# Mutating a nanobody against a DUF4390 domain-containing protein

The target is a DUF4390 domain-containing protein from a Gammaproteobacteria bacterium.

Target sequence: MRYFVAFRYLLLSLSLVVSTGQAKTYISAVSTDKVQQTLQVNVKSHIELPEAVREAIHNGITLVFSYQFEIKKQRWYPTKSLATIRKNYHLSYSRMTEKYQIENPITFERETFNRLSSAVVAMQQLNDFPLILTSQLPKTPLTLAVRFRLTAENLPSYVRLERLFSDAWEADSKWSNWPIQLSEP

Starting nanobody, numbered sequentially along the chain: QVKLEESGGGSVQTGGSLRLTCAASGRFFVPLYMGWFRQAPGKEREFVSGIYVVTGYTGYADSVKGRFTISRDNAKNTVDLQMNSLKPEDTAIYYCAADQTNDNIYKPDKYAYWGQGTQVTVSS

Backbone model:
Amino acid sequence: MRYFVAFRYLLLSLSLVVSTGQAKTYISAVSTDKVQQTLQVNVKSHIELPEAVREAIHNGITLVFSYQFEIKKQRWYPTKSLATIRKNYHLSYSRMTEKYQIENPITFERETFNRLSSAVVAMQQLNDFPLILTSQLPKTPLTLAVRFRLTAENLPSYVRLERLFSDAWEADSKWSNWPIQLSEP
Amino acid sequence: QVKLEESGGGSVQTGGSLRLTCAASGRFFVPLYMGWFRQAPGKEREFVSGIYVVTGYTGYADSVKGRFTISRDNAKNTVDLQMNSLKPEDTAIYYCAADQTNDNIYKPDKYAYWGQGTQVTVSS
Repeated sequence: MRYFVAFRYLLLSLSLVVSTGQAKTYISAVSTDKVQQTLQVNVKSHIELPEAVREAIHNGITLVFSYQFEIKKQRWYPTKSLATIRKNYHLSYSRMTEKYQIENPITFERETFNRLSSAVVAMQQLNDFPLILTSQLPKTPLTLAVRFRLTAENLPSYVRLERLFSDAWEADSKWSNWPIQLSEP
Repeated sequence: QVKLEESGGGSVQTGGSLRLTCAASGRFFVPLYMGWFRQAPGKEREFVSGIYVVTGYTGYADSVKGRFTISRDNAKNTVDLQMNSLKPEDTAIYYCAADQTNDNIYKPDKYAYWGQGTQVTVSS
């Protein structure tokens, strides 16, 4: 009986933490365009970073956020991805400049922001992102699966474990599926 | 099965030039980036140059900047490495690599597919 009472208080405590710290991140719109020989993608999202994530960034942890894209054949059953593409954002705070920054980890190009909220807004709109060459795709109906997530890169091990039991670090969207229309070449 | 085949290796004198070619083939293989790595005897495999297929962005190791040029033919699914002003320090086995996930082009553990390698020897 003692563990039943403690278990009830623990569940109530977890419920309150989840209720107060939960952020909802979601993909609101996705479109694709063929531009010359490139399939480009546009993404709109709403990103809410929980307090723990915001504090980690402000305290000098570089966090890695990602749009993840999977291109699949459009089937009534699950299929393997034909391609997996990522757009990564390295988001950090510089005490030297007192600015937030987003760095492209491939090109090392950097954008700076006075406020974290401005950096988040910049990640909420991905425009004209070159996804793949159209010649690399079959000419069948295709689906684009999209999500936004806080990746495990640079996260302390205790945070990775905590994410299994708490929303305190939840910044991920669900996967959403969008038709790809390869317009007439 | 994905297949990467290197060609163009060989021996040259210091100051000479070589052009390596890597051909990628395979059903359902969609390379998102391709690169060249090299391994000298007793050393770890190191990044030489890489290219992101969709945008054409290129990266180079500092030791080869200005001497080596990477290029890609998307129609043929090939990547070339033009190596000029070769030095004895460039002596190594050169490996082509490719991957389907556009991750970090600089690290060998980020590439899933590898060629067999081609020897480049630069004599004094």

All structures here are computed rather than measured, so every effect on binding is a prediction.

## Val53Tyr, Gln100Trp and Asp103Gln

Q: Is binding of the starting nanobody impaired by Val53Tyr, Gln100Trp and Asp103Gln?

A: Yes, it is predicted to be severely impaired. The original residues only graze the target: Val53 near its Leu133, Gln100 near its Thr84 and Asp103 near its Arg86. The variant cannot be placed reliably, perhaps because the new aromatic rings need too much room. The starting design remains the incumbent, the best so far.

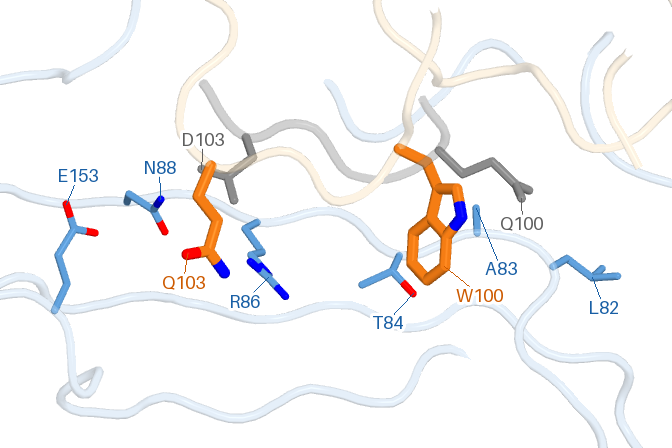
Asp103Gln and Gln100Trp are overlaid on the earlier pose, with old side chains gray, new ones orange and target residues, including Thr84 and Arg86, blue. Throughout, dashed lines are the polar contacts of just the one model drawn; some don't hold up in repeat predictions, and the text doesn't count them.

## Phe28Leu and Tyr106Phe

Q: Might the variant with Phe28Leu and Tyr106Phe be expected to bind more poorly?

A: Yes, poorer binding is expected. Binder Phe28 hardly meets the target, whereas Tyr106 rests against target Phe108 and hydrogen-bonds to the backbone of target Ile106. Phenylalanine lacks the hydroxyl for that bond, a plausible cause, although the variant's pose is uncertain and Phe28Leu may contribute.

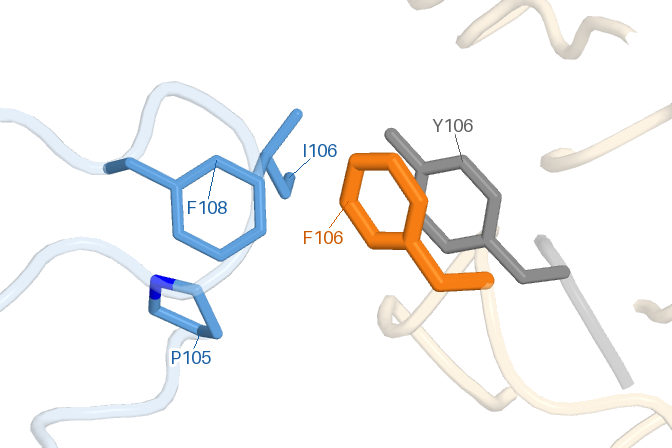
Tyr106Phe is shown beside target Pro105, Ile106 and Phe108.

## Tyr57Ser

Q: Does the nanobody bind the target better with Tyr57Ser?

A: No, it is predicted to bind far worse. Tyr57, in the binder's CDR2 loop, lies against target Ile106 and Thr107 and hydrogen-bonds to the former's backbone. With serine, no dependable pose emerges. Its side chain is probably too short to replace those contacts.

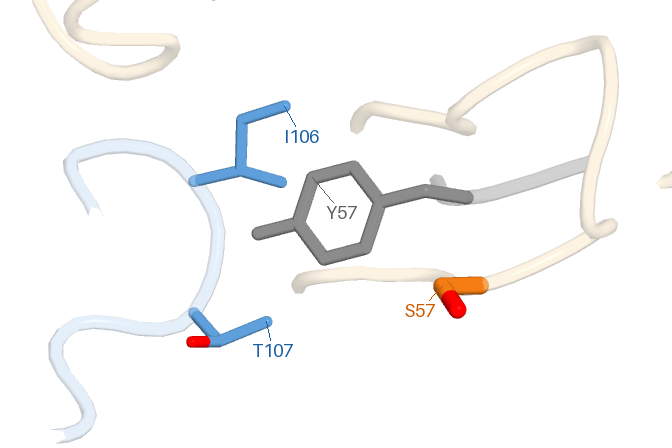
Tyr57Ser is shown with target Ile106 and Thr107.

## Thr101Ile

Q: Does Thr101Ile leave the nanobody's affinity intact?

A: Yes, predicted affinity is about the same. Both side chains are beta-branched, and either one sits against target Thr84 from this CDR3 position, suggesting that the binder's hydroxyl is dispensable. Elsewhere, binder Leu32 loses its contact with target Ile132. The incumbent stays.

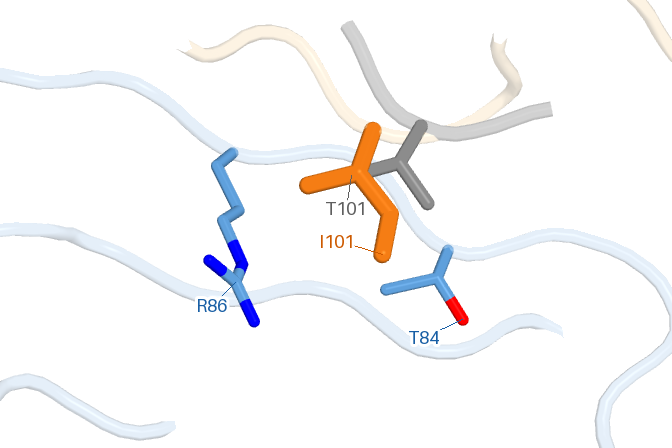
Thr101Ile appears beside target Thr84 and Arg86.

## Thr55Ile, Asn102Gly and Tyr106Lys

Q: Do Thr55Ile, Asn102Gly and Tyr106Lys strengthen or weaken the complex?

A: They greatly weaken the modelled complex. In the incumbent, Thr55 touches target Pro130, Asn102 has no consistent partner, and Tyr106 engages target Ile106 and Phe108. The variant has no convincing placement. Lysine removes an aromatic face and glycine may loosen CDR3, but the three effects cannot be separated.

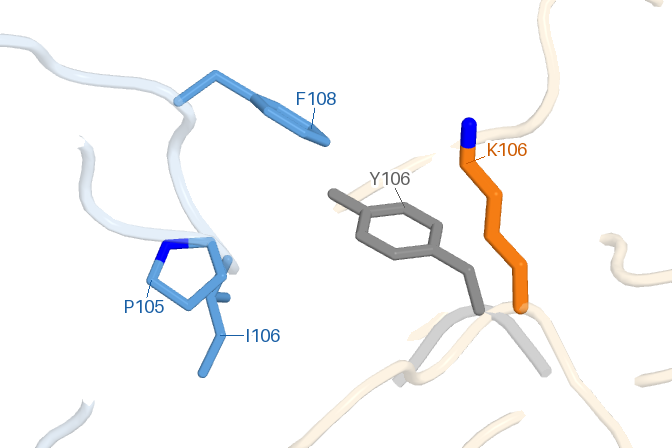
Tyr106Lys is superimposed on the earlier pose near target Pro105, Ile106 and Phe108.

## Tyr52His and Val53Asp

Q: If the incumbent acquires Tyr52His and Val53Asp, which way would binding move?

A: Steeply downward, the prediction says. Binder Tyr52 brushes target Ile85, Phe129, Pro130 and Leu131, while Val53 skims target Leu133 and Gln136. The new contacts cannot be assigned with confidence, but these largely nonpolar surroundings probably suit a more polar ring and a carboxylate poorly.

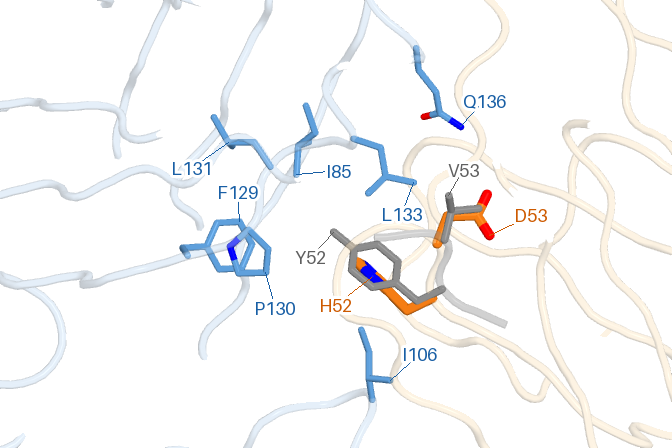
Tyr52His and Val53Asp are drawn with target residues including Ile85, Phe129, Leu131 and Leu133.

## Val54Ala and Thr101Ile

Q: Is binding impaired by Val54Ala together with Thr101Ile?

A: Not at all; predicted binding is enhanced. In CDR2, Val54 contacts target Pro130, Leu131 and Ile132. Alanine keeps only the last of these but gains a backbone hydrogen bond to target Thr38, perhaps because a smaller side chain lets the loop approach. Binder Ile101 still meets target Thr84, and binder Asn104 now reaches target Ile106.

Since Thr101Ile alone changes little, Val54Ala probably drives the gain, at least in this pairing. Both mutations carry forward.

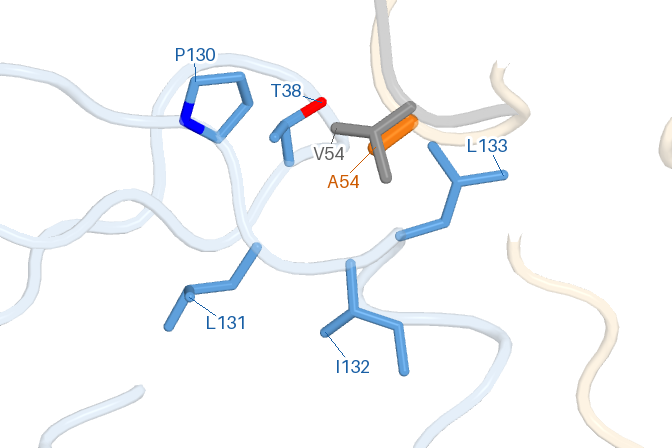
Val54Ala is shown with target Thr38 and Pro130 through Leu133.

## Pro31Gln

Q: Might the Pro31Gln variant be expected to bind more poorly?

A: Yes, much poorer binding is expected. The backbone of binder Pro31, in CDR1, hydrogen-bonds to target Gln136. Glutamine has the same carbonyl to offer, yet the variant finds no clear docking position. Proline's rigid ring may hold the loop in a suitable shape.

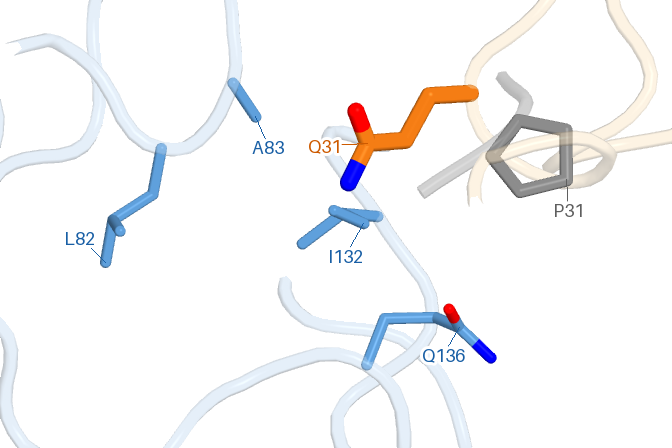
Pro31Gln appears with target Leu82, Ala83, Ile132 and Gln136.

## Tyr57Phe

Q: Does the nanobody bind the target better with Tyr57Phe?

A: Yes, better binding is predicted. In the incumbent, Tyr57 still lies against target Ile106 and Thr107 but no longer makes its original hydrogen bond. Phenylalanine preserves the packing, so the contacts alone do not explain the gain. Shedding an unpaired hydroxyl may help, while the serine result suggests that the ring matters. Phe57 is kept.

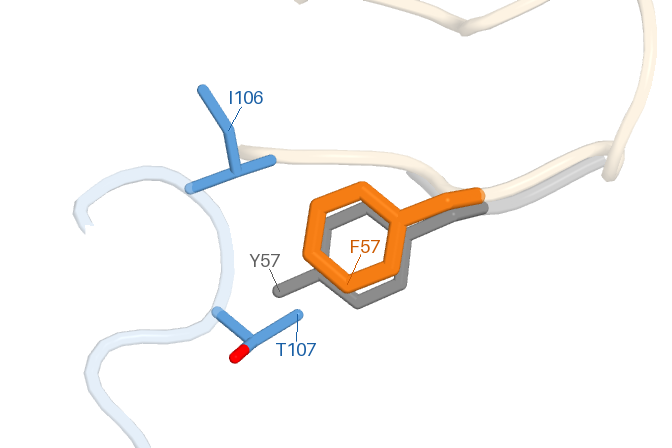
Tyr57Phe is drawn beside target Ile106 and Thr107.

## Ile101Asp and Asp103Gly

Q: Do Ile101Asp and Asp103Gly leave affinity intact?

A: No, computed affinity drops sharply. The incumbent's Asp103 now forms a salt bridge with target Arg86, whereas glycine merely grazes target Ile106. Binder Asp101 keeps the contact with target Thr84 and adds a backbone hydrogen bond to Arg86. That apparently cannot offset losing the salt bridge, the nonpolar isoleucine or both.

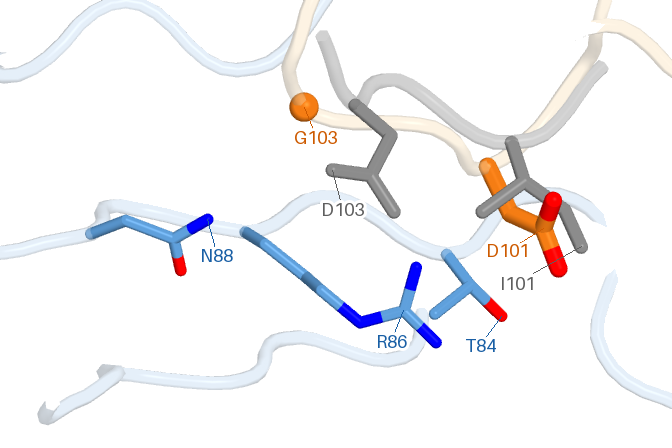
Ile101Asp and Asp103Gly are shown with target Thr84, Arg86 and Asn88.

## Leu32Asp and Asp103Glu

Q: Do Leu32Asp and Asp103Glu strengthen or weaken the complex?

A: They are predicted to weaken it greatly, and the pose becomes unreliable. Leu32, in CDR1, nestles against target Ile85 and Ile132, where burying a charge is probably costly. Glutamate retains the charge that binder Asp103 offers target Arg86, but its extra length may spoil the geometry.

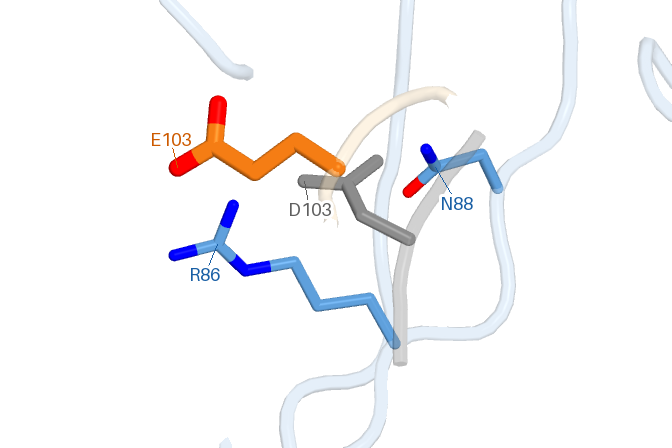
Asp103Glu is overlaid on the earlier pose beside target Arg86 and Asn88.

## Phe28Asn, Gln100Asn and Asn102Gln

Q: Suppose the incumbent acquires Phe28Asn, Gln100Asn and Asn102Gln: which way would binding move?

A: Strongly upward, according to the prediction. Binder Gln100 only skims target Ala83 and Thr84, but the shorter Asn100 hydrogen-bonds to the backbone of target Leu82 and pairs backbone to backbone with Thr84. Binder Gln102, like the asparagine before it, bonds through its backbone to those of target Thr84 and Arg86 and touches Ile85. Binder position 28 has no lasting contact either way, while Asp103 gains packing against target Arg86.

CDR3 seems to zip more fully along the target's strand. The new bonds point to Gln100Asn, but no variant isolates it. All three mutations carry forward.

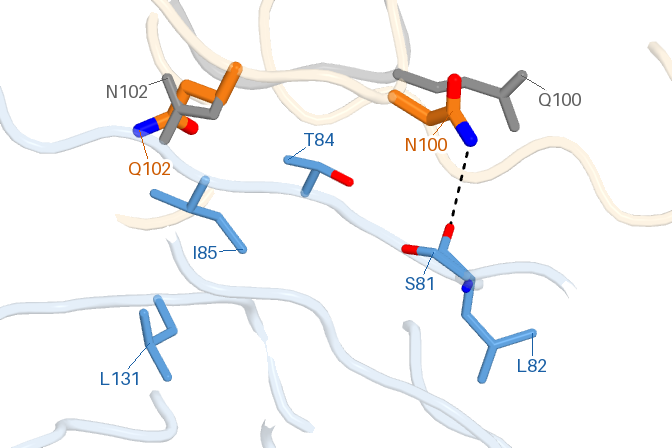
Asn102Gln and Gln100Asn appear with target residues including Leu82, Thr84 and Ile85.

## Leu32Asn, Asp103Pro and Tyr106Leu

Q: Is binding impaired by Leu32Asn, Asp103Pro and Tyr106Leu?

A: Yes, modelled binding is badly impaired. In the incumbent, Leu32 covers target Ala83, Ile85 and Ile132, Asp103 bonds to target Arg86 and Asn88, and Tyr106 holds target Ile106 and Phe108. The variant has no trustworthy pose. Giving up a nonpolar contact, a charge and an aromatic hydrogen-bond donor could each contribute.

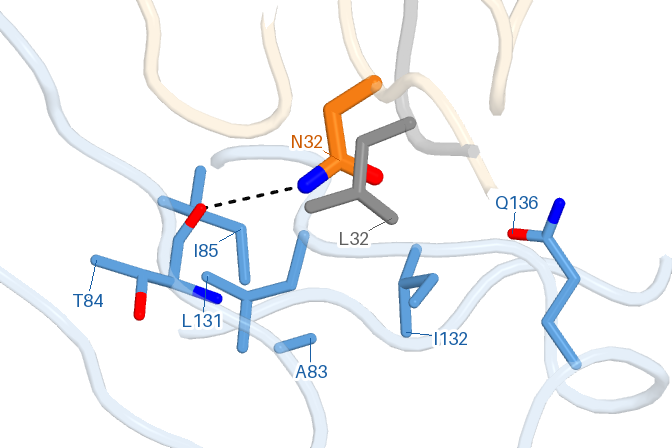
Leu32Asn is shown among target residues including Ala83, Ile85 and Ile132.

## Leu32Lys

Q: Might the Leu32Lys variant be expected to bind more poorly?

A: Yes, far poorer binding is expected, with no well-defined placement. Lysine would bring a charge to the nonpolar patch that leucine covers, formed by target Ala83, Ile85 and Ile132. This lone mutation isolates binder position 32 and suggests that polarity there also hurts the aspartate and asparagine variants.

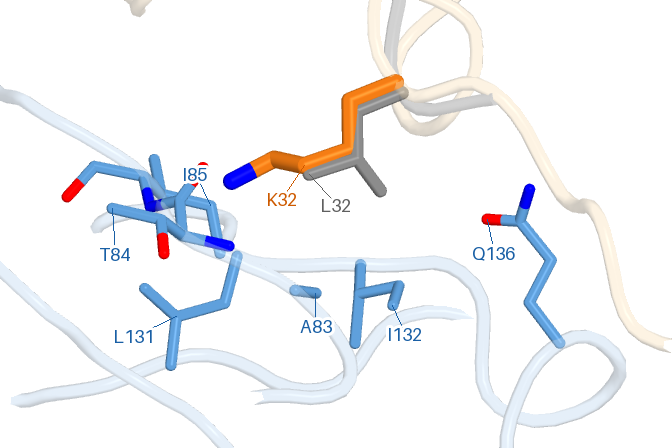
Leu32Lys is superimposed on the earlier pose near target Ala83, Ile85 and Ile132.

## Leu32Tyr and Asp103Glu

Q: Does the nanobody bind the target better with Leu32Tyr and Asp103Glu?

A: No, predicted binding is far worse, and the pose shifts. Binder Tyr32 keeps target Ile85 but trades Ala83 and Ile132 for Phe129 and a hydrogen bond to the Pro130 backbone. Binder Glu103 hydrogen-bonds to target Asn88 and His90, but loses the Arg86 salt bridge and sits near the like charge of target Glu153.

Binder Ile101 and Gln102 gain packing, yet Pro31, Val53 and Asn100 lose their respective contacts with target Gln136, Leu133 and Leu82. Tyrosine's bulk, charge repulsion or both may be responsible.

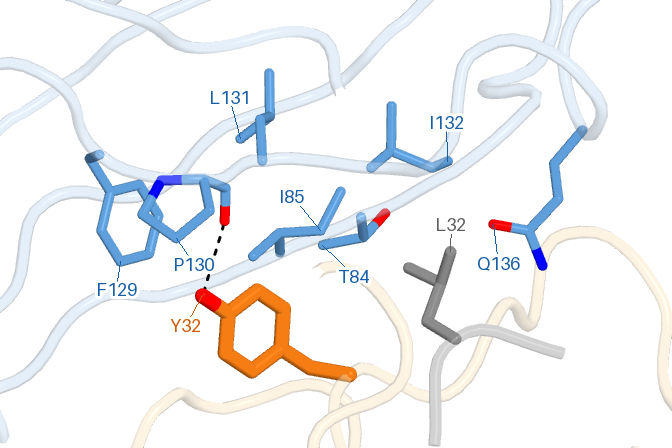
Leu32Tyr is drawn with target residues including Ile85, Phe129, Pro130 and Ile132.

## The resulting design

The best design overall carries Phe28Asn, Val54Ala, Tyr57Phe, Gln100Asn, Thr101Ile and Asn102Gln. It is predicted to bind far better than the starting nanobody, and its interface is modelled with confidence.

Final sequence: QVKLEESGGGSVQTGGSLRLTCAASGRNFVPLYMGWFRQAPGKEREFVSGIYVATGFTGYADSVKGRFTISRDNAKNTVDLQMNSLKPEDTAIYYCAADNIQDNIYKPDKYAYWGQGTQVTVSS

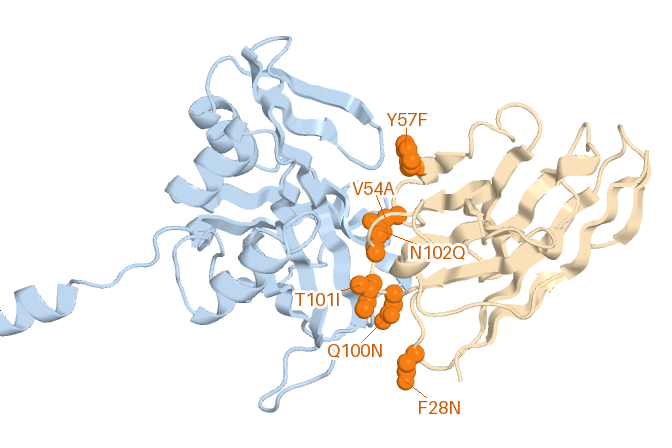
The final complex shows the target in pale blue and the binder in pale orange, with side chains that differ from the start as orange spheres.

## What this target wants from a binder

The predictions favor a CDR3 that pairs its backbone with the target strand from Leu82 to Arg86, with Asn100 and Gln102 flanking a beta-branched residue at 101. They also favor a short acid at binder position 103 for target Arg86 and Asn88, and tyrosine at 106 for target Ile106 and Phe108, although both positions change only alongside others. Binder Lys107 adds a salt bridge to target Glu153.

In CDR1, the favored residues are a rigid proline at 31 and a medium-sized, nonpolar leucine at 32, facing target Ala83, Ile85 and Ile132. In CDR2, they are a small alanine at 54, near target Thr38, and an aromatic ring at 57, preferably phenylalanine, against target Ile106 and Thr107.

The predictions most clearly disfavor lysine at binder position 32, glutamine at 31 and serine at 57. Combined mutations also caution against other polar or bulky residues at 32, charge or bulk at 53, a large ring at 100, and removing or lengthening the acid at 103.